User: The target is a DUF4101 domain-containing protein from Okeania: MVPVNDAPRLIGFSNADSSILTSESAVKVVRDWLEIKGEVLGSPPNRQLLSEYTVGAYYDKTWGTIDWLIKNRAYYTYDKPSVELVGNFQLSGKLATIDVQVYEFTTLHYIAGGTYPEPSSGIYRFTLEFSNGKWKIAKTTRLD

The starting design is an 80-residue minibinder: MDAEELRKLVERIFKEDMSGAELGVALYDYAKKNGLDVSEEAIFNFIRVYLKIKNSGYSFSEKVQRLIDSPAFYRIFLDN

Predicted complex (target, then binder):
Amino acid sequence: MVPVNDAPRLIGFSNADSSILTSESAVKVVRDWLEIKGEVLGSPPNRQLLSEYTVGAYYDKTWGTIDWLIKNRAYYTYDKPSVELVGNFQLSGKLATIDVQVYEFTTLHYIAGGTYPEPSSGIYRFTLEFSNGKWKIAKTTRLD
Amino acid sequence: MDAEELRKLVERIFKEDMSGAELGVALYDYAKKNGLDVSEEAIFNFIRVYLKIKNSGYSFSEKVQRLIDSPAFYRIFLDN
Repeated sequence: MVPVNDAPRLIGFSNADSSILTSESAVKVVRDWLEIKGEVLGSPPNRQLLSEYTVGAYYDKTWGTIDWLIKNRAYYTYDKPSVELVGNFQLSGKLATIDVQVYEFTTLHYIAGGTYPEPSSGIYRFTLEFSNGKWKIAKTTRLD
Repeated sequence: MDAEELRKLVERIFKEDMSGAELGVALYDYAKKNGLDVSEEAIFNFIRVYLKIKNSGYSFSEKVQRLIDSPAFYRIFLDN
């Protein structure tokens, strides 16, 4: 029997198997989104980044928020968020959930005047969906 | 909408920890769905009062009552 010497190297790494998810990488998906969210809801807003990180109901809701911000000549600025694992990671096919503690310090700016701090902290269940080669935020639910 | 339904709405707004922009979208949609003539200024004032109350040290029930008792709430939900 001749050995197989030309088998493809699967460990030569692209990100082709991005559908694999752990609790640690699920938290990273959430953290990465919350860190970029300021660019999405900022001035100018960035709908391309929105589509890269979100899908489904969360995408639609955030798109509507951007529309409202533009109409009202408003935008957000963000400080660095804090995201910590709480638990309850579940993975089923292309769907996952993870519970995380989130702290955000954001500020709403009206271009015509006024700034309004919006500090927030809470425990959230993030629903993640694998779409177009990437895990994305599909839904959030406040638990506490 | 009756007083009980309005109170439950306000309780939900605080319980969900809505952002100013999320509340703005919700108020715009509410006004449109119910045929209310609510100005952008009225929505902005409601958001400002909400954020002030949300950022306070009041209890949940006090936050709800203070928002319901505010002139900004009256302007949107009761002055029709």

How does it sit on the target?

Advisor: All structures and binding effects here are computed, not measured. The binder's second helix lays Gly20, Ala21, Gly24 and Val25 across the target's Trp68 and Tyr76. Its third helix runs Phe44, Ile47, Arg48, Leu51 and Asn55 past the target's Trp68, Tyr110 and the strand from Tyr116 to Pro119. Binder Asp17, Glu22 and Glu40 form salt bridges with target Arg142, Lys61 and Lys71, respectively.

User: Would you expect swapping the binder's valine 25 to serine to loosen its hold?

Advisor: No, the predicted hold tightens. Serine still rests against the target's Trp68 and adds a hydrogen bond to the backbone of target Gly64, which may explain the gain. This becomes the parent sequence, on which further swaps are made.

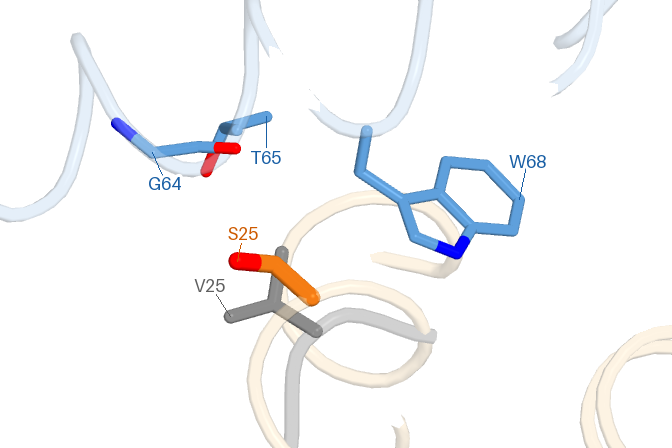
Valine 25 to serine, with the old side chain gray, the new one orange, and target Gly64, Thr65 and Trp68 blue. These views use one predicted model apiece and draw its polar contacts as dashes; a bond that most other predictions lack is treated as absent in the text.

User: What's the verdict on glycine 24 to tryptophan with leucine 51 to phenylalanine?

Advisor: Unfavourable, with far weaker predicted binding. In the parent sequence, Gly24 hydrogen-bonds through its backbone to target Trp68, and Leu51 leans on target Glu118. The variant cannot be placed reliably. Crowding at position 24 is plausible, but either swap could be responsible.

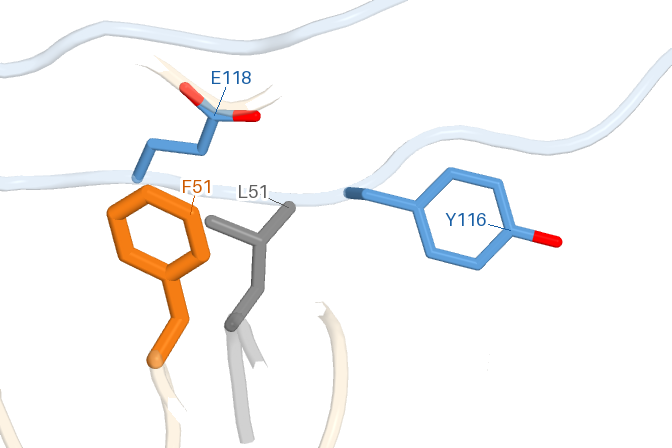
Leucine 51 to phenylalanine, beside target Tyr116 and Glu118.

User: Does lysine 54 to methionine make the binder less effective?

Advisor: Yes, much less effective in the prediction. This third-helix lysine only grazes target Glu118, and methionine finds no lasting contact. Elsewhere, binder Asp17 loses its hydrogen bond to target Ser120, and binder Glu40 its salt bridge to target Lys71, so the harm may be indirect.

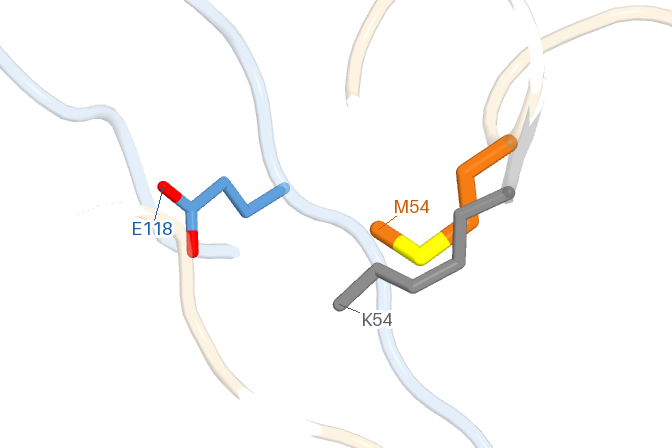
Lysine 54 to methionine, near target Glu118.

User: Does serine 19 to asparagine compromise recognition of the target?

Advisor: Yes, predicted recognition suffers badly. Both versions of this loop residue just brush target Tyr76 and Glu118. Binder Asn55 loses its hydrogen bond to the backbone of target Pro117, but the local contacts don't explain so large a drop.

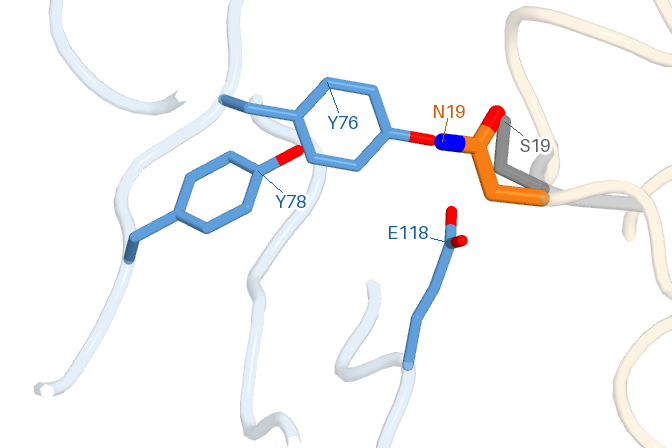
Serine 19 to asparagine, near target Tyr76, Tyr78 and Glu118.

User: Suppose alanine 21 to threonine and glycine 24 to isoleucine were present. Would this be a poorer binder?

Advisor: Yes, a far poorer one is predicted. Ala21 nestles among target Trp68, Leu69 and Tyr76, with Gly24 a helical turn away. The variant has no dependable placement, perhaps because branched side chains prevent such a close approach.

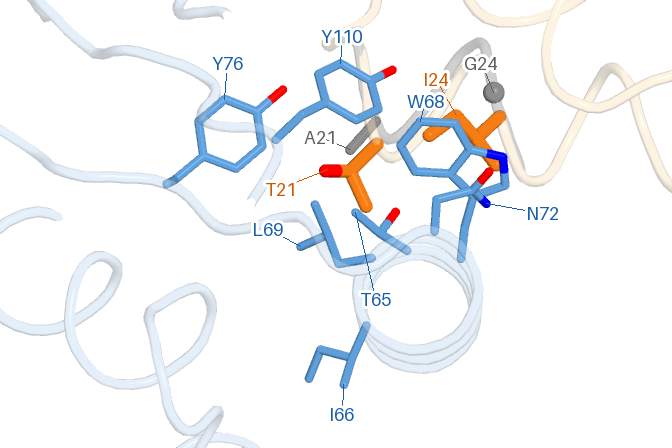
Alanine 21 to threonine and glycine 24 to isoleucine, overlaid on the parent's pose near target Trp68, Leu69 and Tyr76.

User: Would you expect alanine 21 to glutamine, glutamate 40 to aspartate and phenylalanine 44 to glutamate to loosen the hold?

Advisor: Yes, the modelled hold loosens greatly. The swaps affect Ala21's snug seat, Glu40's salt bridge to target Lys71, and Phe44's contact with target Tyr110 and Tyr116. The new contacts are uncertain. Glutamine may be too large, though this round doesn't isolate it.

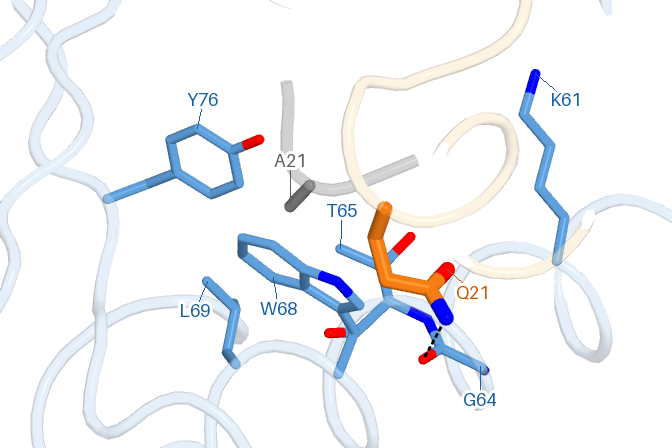
Alanine 21 to glutamine, near target Trp68, Leu69 and Tyr76.

User: What's the verdict on lysine 15 to aspartate with glycine 24 to leucine?

Advisor: Unfavourable, with much weaker binding expected. Lys15, in the first helix, only skims target Arg142, whereas Gly24 lies close against target Trp68. No trustworthy complex emerges, and bulk at position 24 is again a suspect.

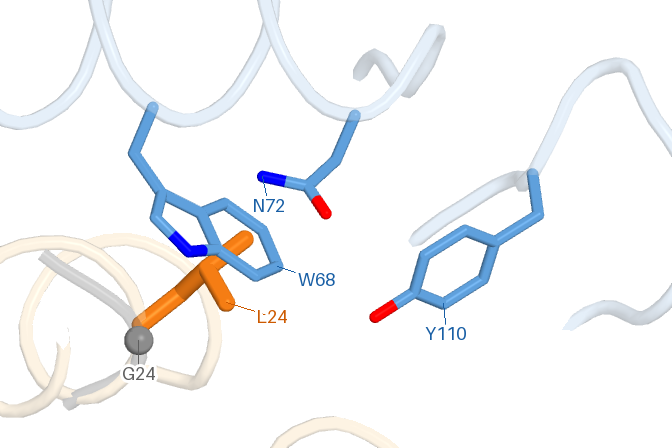
Glycine 24 to leucine, overlaid on the parent's pose near target Trp68, Asn72 and Tyr110.

User: Do glutamate 22 to aspartate and leucine 51 to alanine render the binder less effective?

Advisor: Yes, far less effective, as computed. In the parent sequence, Glu22 lightly touches target Lys61 and Thr65, and Leu51 rests on target Glu118. Shortening both may remove support from the two helices, but the variant's position is too uncertain to tell.

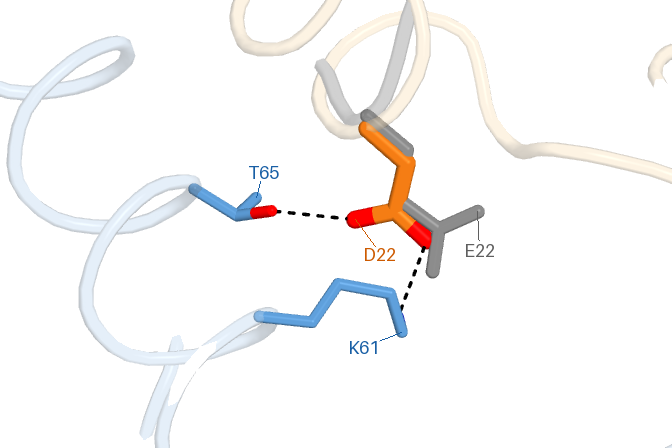
Glutamate 22 to aspartate, near target Lys61 and Thr65.

User: Do glutamate 22 to aspartate, glycine 24 to glutamine and isoleucine 47 to arginine compromise recognition?

Advisor: Yes, modelled recognition is severely compromised. Gly24 and Ile47 both meet target Trp68, while Glu22 makes only light contact nearby. Long polar side chains probably fit poorly around that aromatic ring, though there is no clear bound arrangement to confirm it.

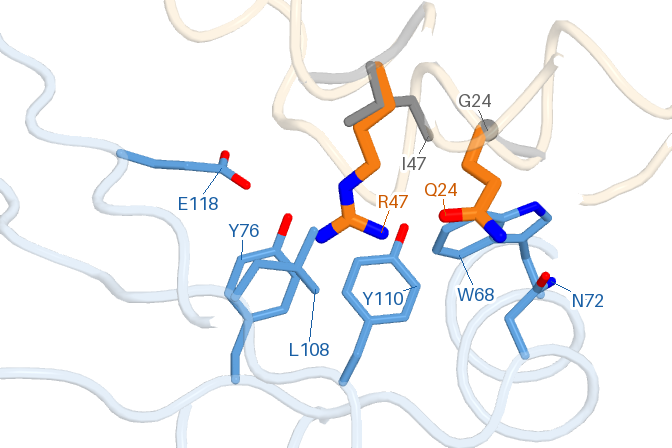
Isoleucine 47 to arginine and glycine 24 to glutamine, overlaid on the parent's pose near target Trp68, Tyr76 and Tyr110.

User: Suppose the swaps were aspartate 17 to asparagine and phenylalanine 44 to glutamate. Would the binder be poorer?

Advisor: No, it is predicted to be better. Asn17, in a loop, gives up the salt bridge to target Arg142 but still touches it and keeps hydrogen bonds to target Ser120 and Tyr124. Glu44 stays against target Tyr110 and Tyr116, and adds hydrogen bonds to Tyr116 and the backbone of target Gly114, which phenylalanine's ring cannot make.

Those may outweigh the lost links from binder Glu40 to target Lys71 and from binder Asn55 to target Pro117, although neither swap is tested alone. Both enter the parent sequence.

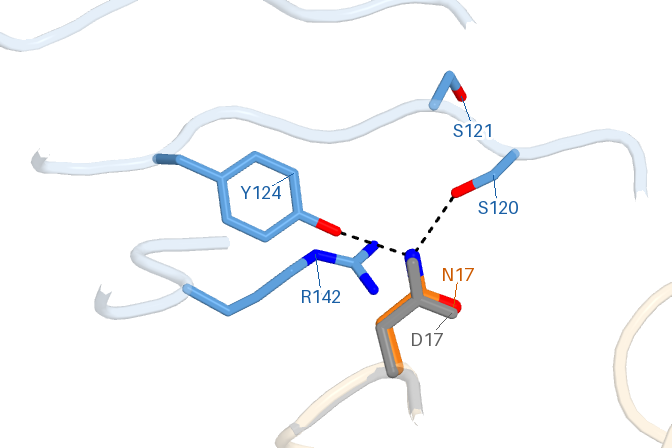
Aspartate 17 to asparagine, near target Ser120, Ser121, Tyr124 and Arg142.

User: Would you expect serine 25 to valine, glutamate 44 to arginine and isoleucine 68 to leucine to loosen the hold?

Advisor: No, the predicted hold is about the same. Val25 loses the hydrogen bond to target Gly64, and Arg44 retains only the contact with target Tyr110. Binder position 68 stays off the interface. Hydrogen bonds gained from binder Tyr28 to target Lys71 and from binder Asn55 to target Pro117 may compensate. The parent sequence stands.

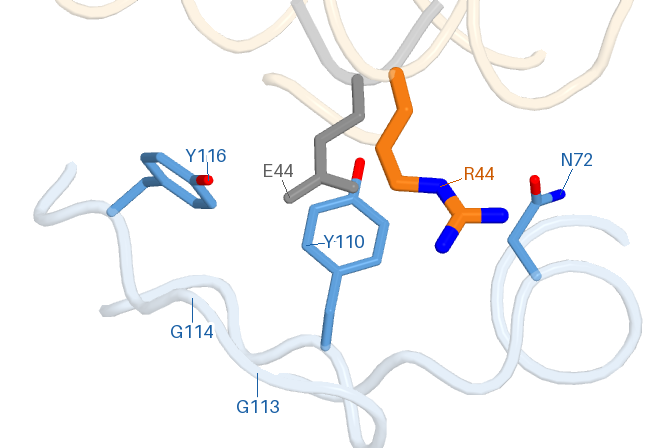
Glutamate 44 to arginine, near target Tyr110, Gly114 and Tyr116.

User: What's the verdict on phenylalanine 14 to methionine, serine 25 to proline and arginine 48 to methionine?

Advisor: Unfavourable, as computed binding falls sharply. Ser25 meets target Gly64 and Trp68, Arg48 lies against target Tyr116, and Phe14 has no regular target partner. The variant's placement is unresolved. Proline could distort the second helix, but the other swaps may contribute.

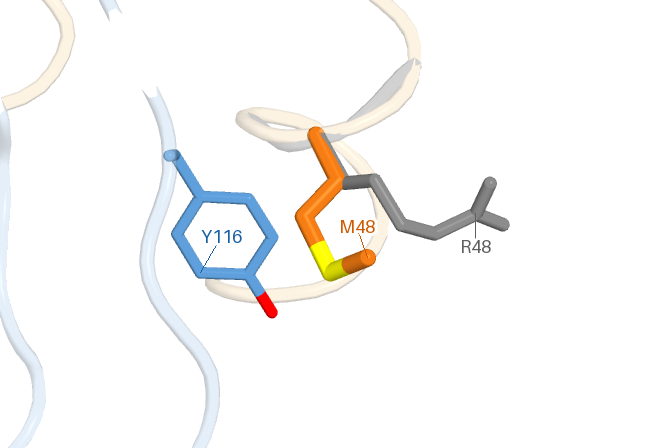
Arginine 48 to methionine, overlaid on the parent's pose beside target Tyr116.

User: Do alanine 21 to serine, leucine 51 to methionine and asparagine 55 to aspartate make the binder less effective?

Advisor: Yes, it is expected to be much less effective. Ala21 sits by target Trp68, Leu51 on target Glu118 and Asn55 on target Pro119, and their replacements cannot be located with confidence. A hydroxyl in a greasy niche, or a negative charge near Glu118, might be unwelcome.

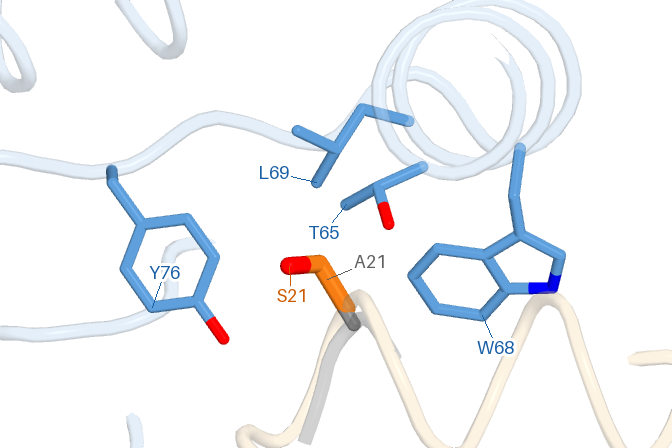
Alanine 21 to serine, overlaid on the parent's pose near target Thr65, Trp68, Leu69 and Tyr76.

User: Do serine 25 to valine, lysine 54 to arginine and leucine 78 to tyrosine compromise recognition?

Advisor: No, predicted recognition improves. Lys54 has no stable target contact in the parent sequence, whereas Arg54 hydrogen-bonds to the backbone of target Pro119. Val25 remains against target Trp68 without serine's bond to target Gly64, and position 78 engages the target in neither form. Arginine's longer reach is a plausible cause, though it isn't isolated. All three swaps join the parent sequence.

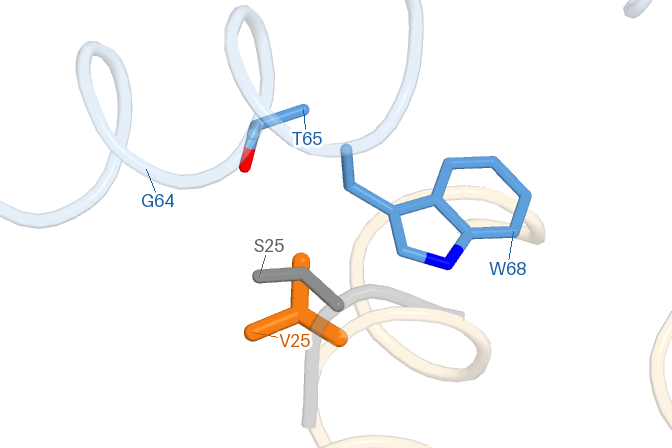
Serine 25 to valine, near target Gly64, Thr65 and Trp68.

User: Suppose arginine 48 to glutamate were present. Would this become a poorer binder?

Advisor: No, it is modelled as about equally good. Either side chain lies against target Tyr116, suggesting that charge matters little here. The swap isn't kept.

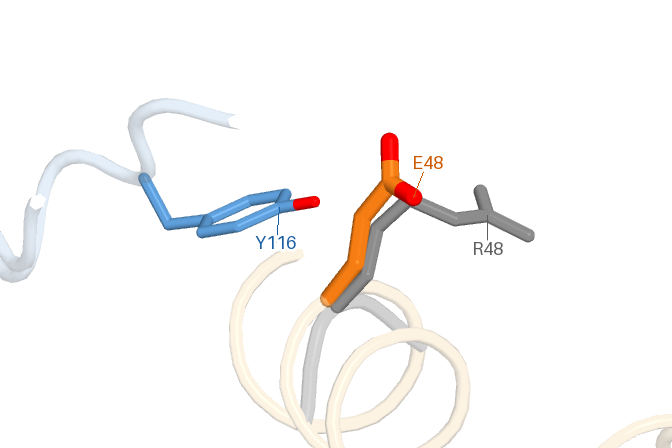
Arginine 48 to glutamate, beside target Tyr116.

User: Would you expect arginine 48 to glutamate together with serine 61 to glutamate to loosen the hold?

Advisor: No, the computed hold is essentially unchanged. Glu48 again preserves the contact with target Tyr116, and binder position 61, in the fourth helix, has no persistent target contact before or after. The parent sequence stays.

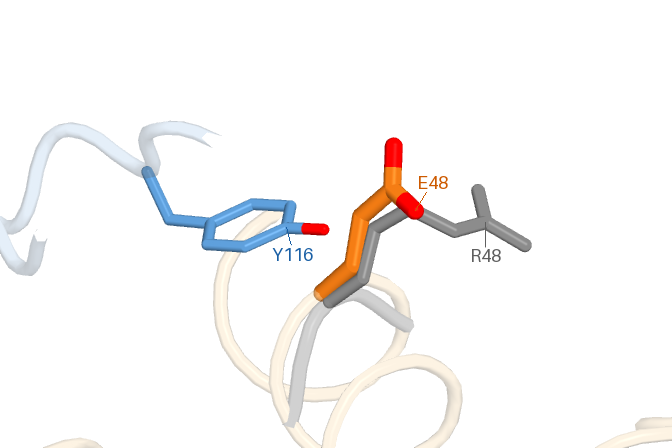
Arginine 48 to glutamate in this round, with target Tyr116.

User: What's the verdict on glycine 20 to tyrosine?

Advisor: Unfavourable, with far weaker binding predicted. Gly20's backbone hydrogen-bonds to target Tyr76 and Glu118, and the variant finds no convincing fit. There is probably no room for a ring where the backbone comes so close.

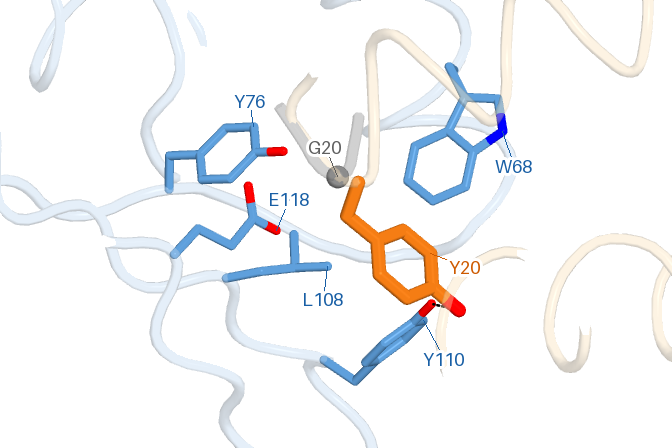
Glycine 20 to tyrosine, near target Trp68, Tyr76, Leu108, Tyr110 and Glu118.

User: Which design is best overall?

Advisor: The parent sequence from round fourteen, which is predicted to bind far better than the start, with a confidently modelled interface. It carries aspartate 17 to asparagine, phenylalanine 44 to glutamate, lysine 54 to arginine and leucine 78 to tyrosine, with valine restored at position 25.

Its sequence is: MDAEELRKLVERIFKENMSGAELGVALYDYAKKNGLDVSEEAIENFIRVYLKIRNSGYSFSEKVQRLIDSPAFYRIFYDN

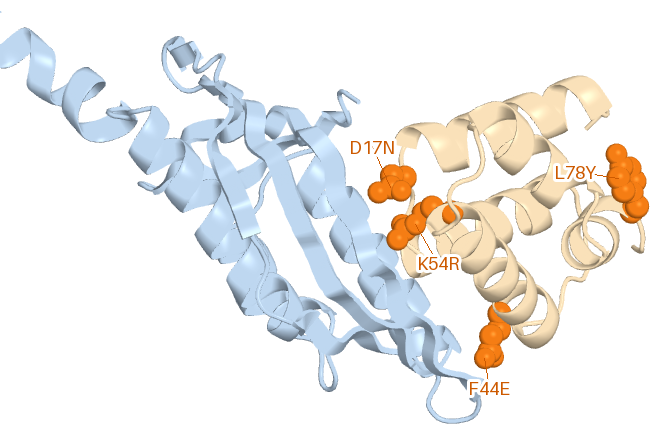
The final complex, with the target pale blue, the binder pale orange, and side chains that differ from the start as orange spheres.

User: What does this target want from a binder?

Advisor: The predictions favour a second helix with a low profile, where binder Gly20, Ala21 and Gly24 bring the backbone close to target Trp68 and Tyr76. Binder Ile47 and either valine or serine at 25 also meet Trp68, with serine ahead in the only direct comparison.

Along the target's strands, they favour hydrogen-bonding side chains: Glu44 toward target Gly114 and Tyr116, Arg54 toward target Pro119, and Asn17 toward target Ser120 and Tyr124, though each arrives alongside other swaps. Leucine is the favoured choice at 51, against target Glu118, while position 48 accepts arginine or glutamate.

They argue against tyrosine at binder position 20, methionine at 54 and asparagine at 19. From combined swaps only, they also discourage proline at 25, replacing Leu51, and anything larger than alanine at 21 or glycine at 24.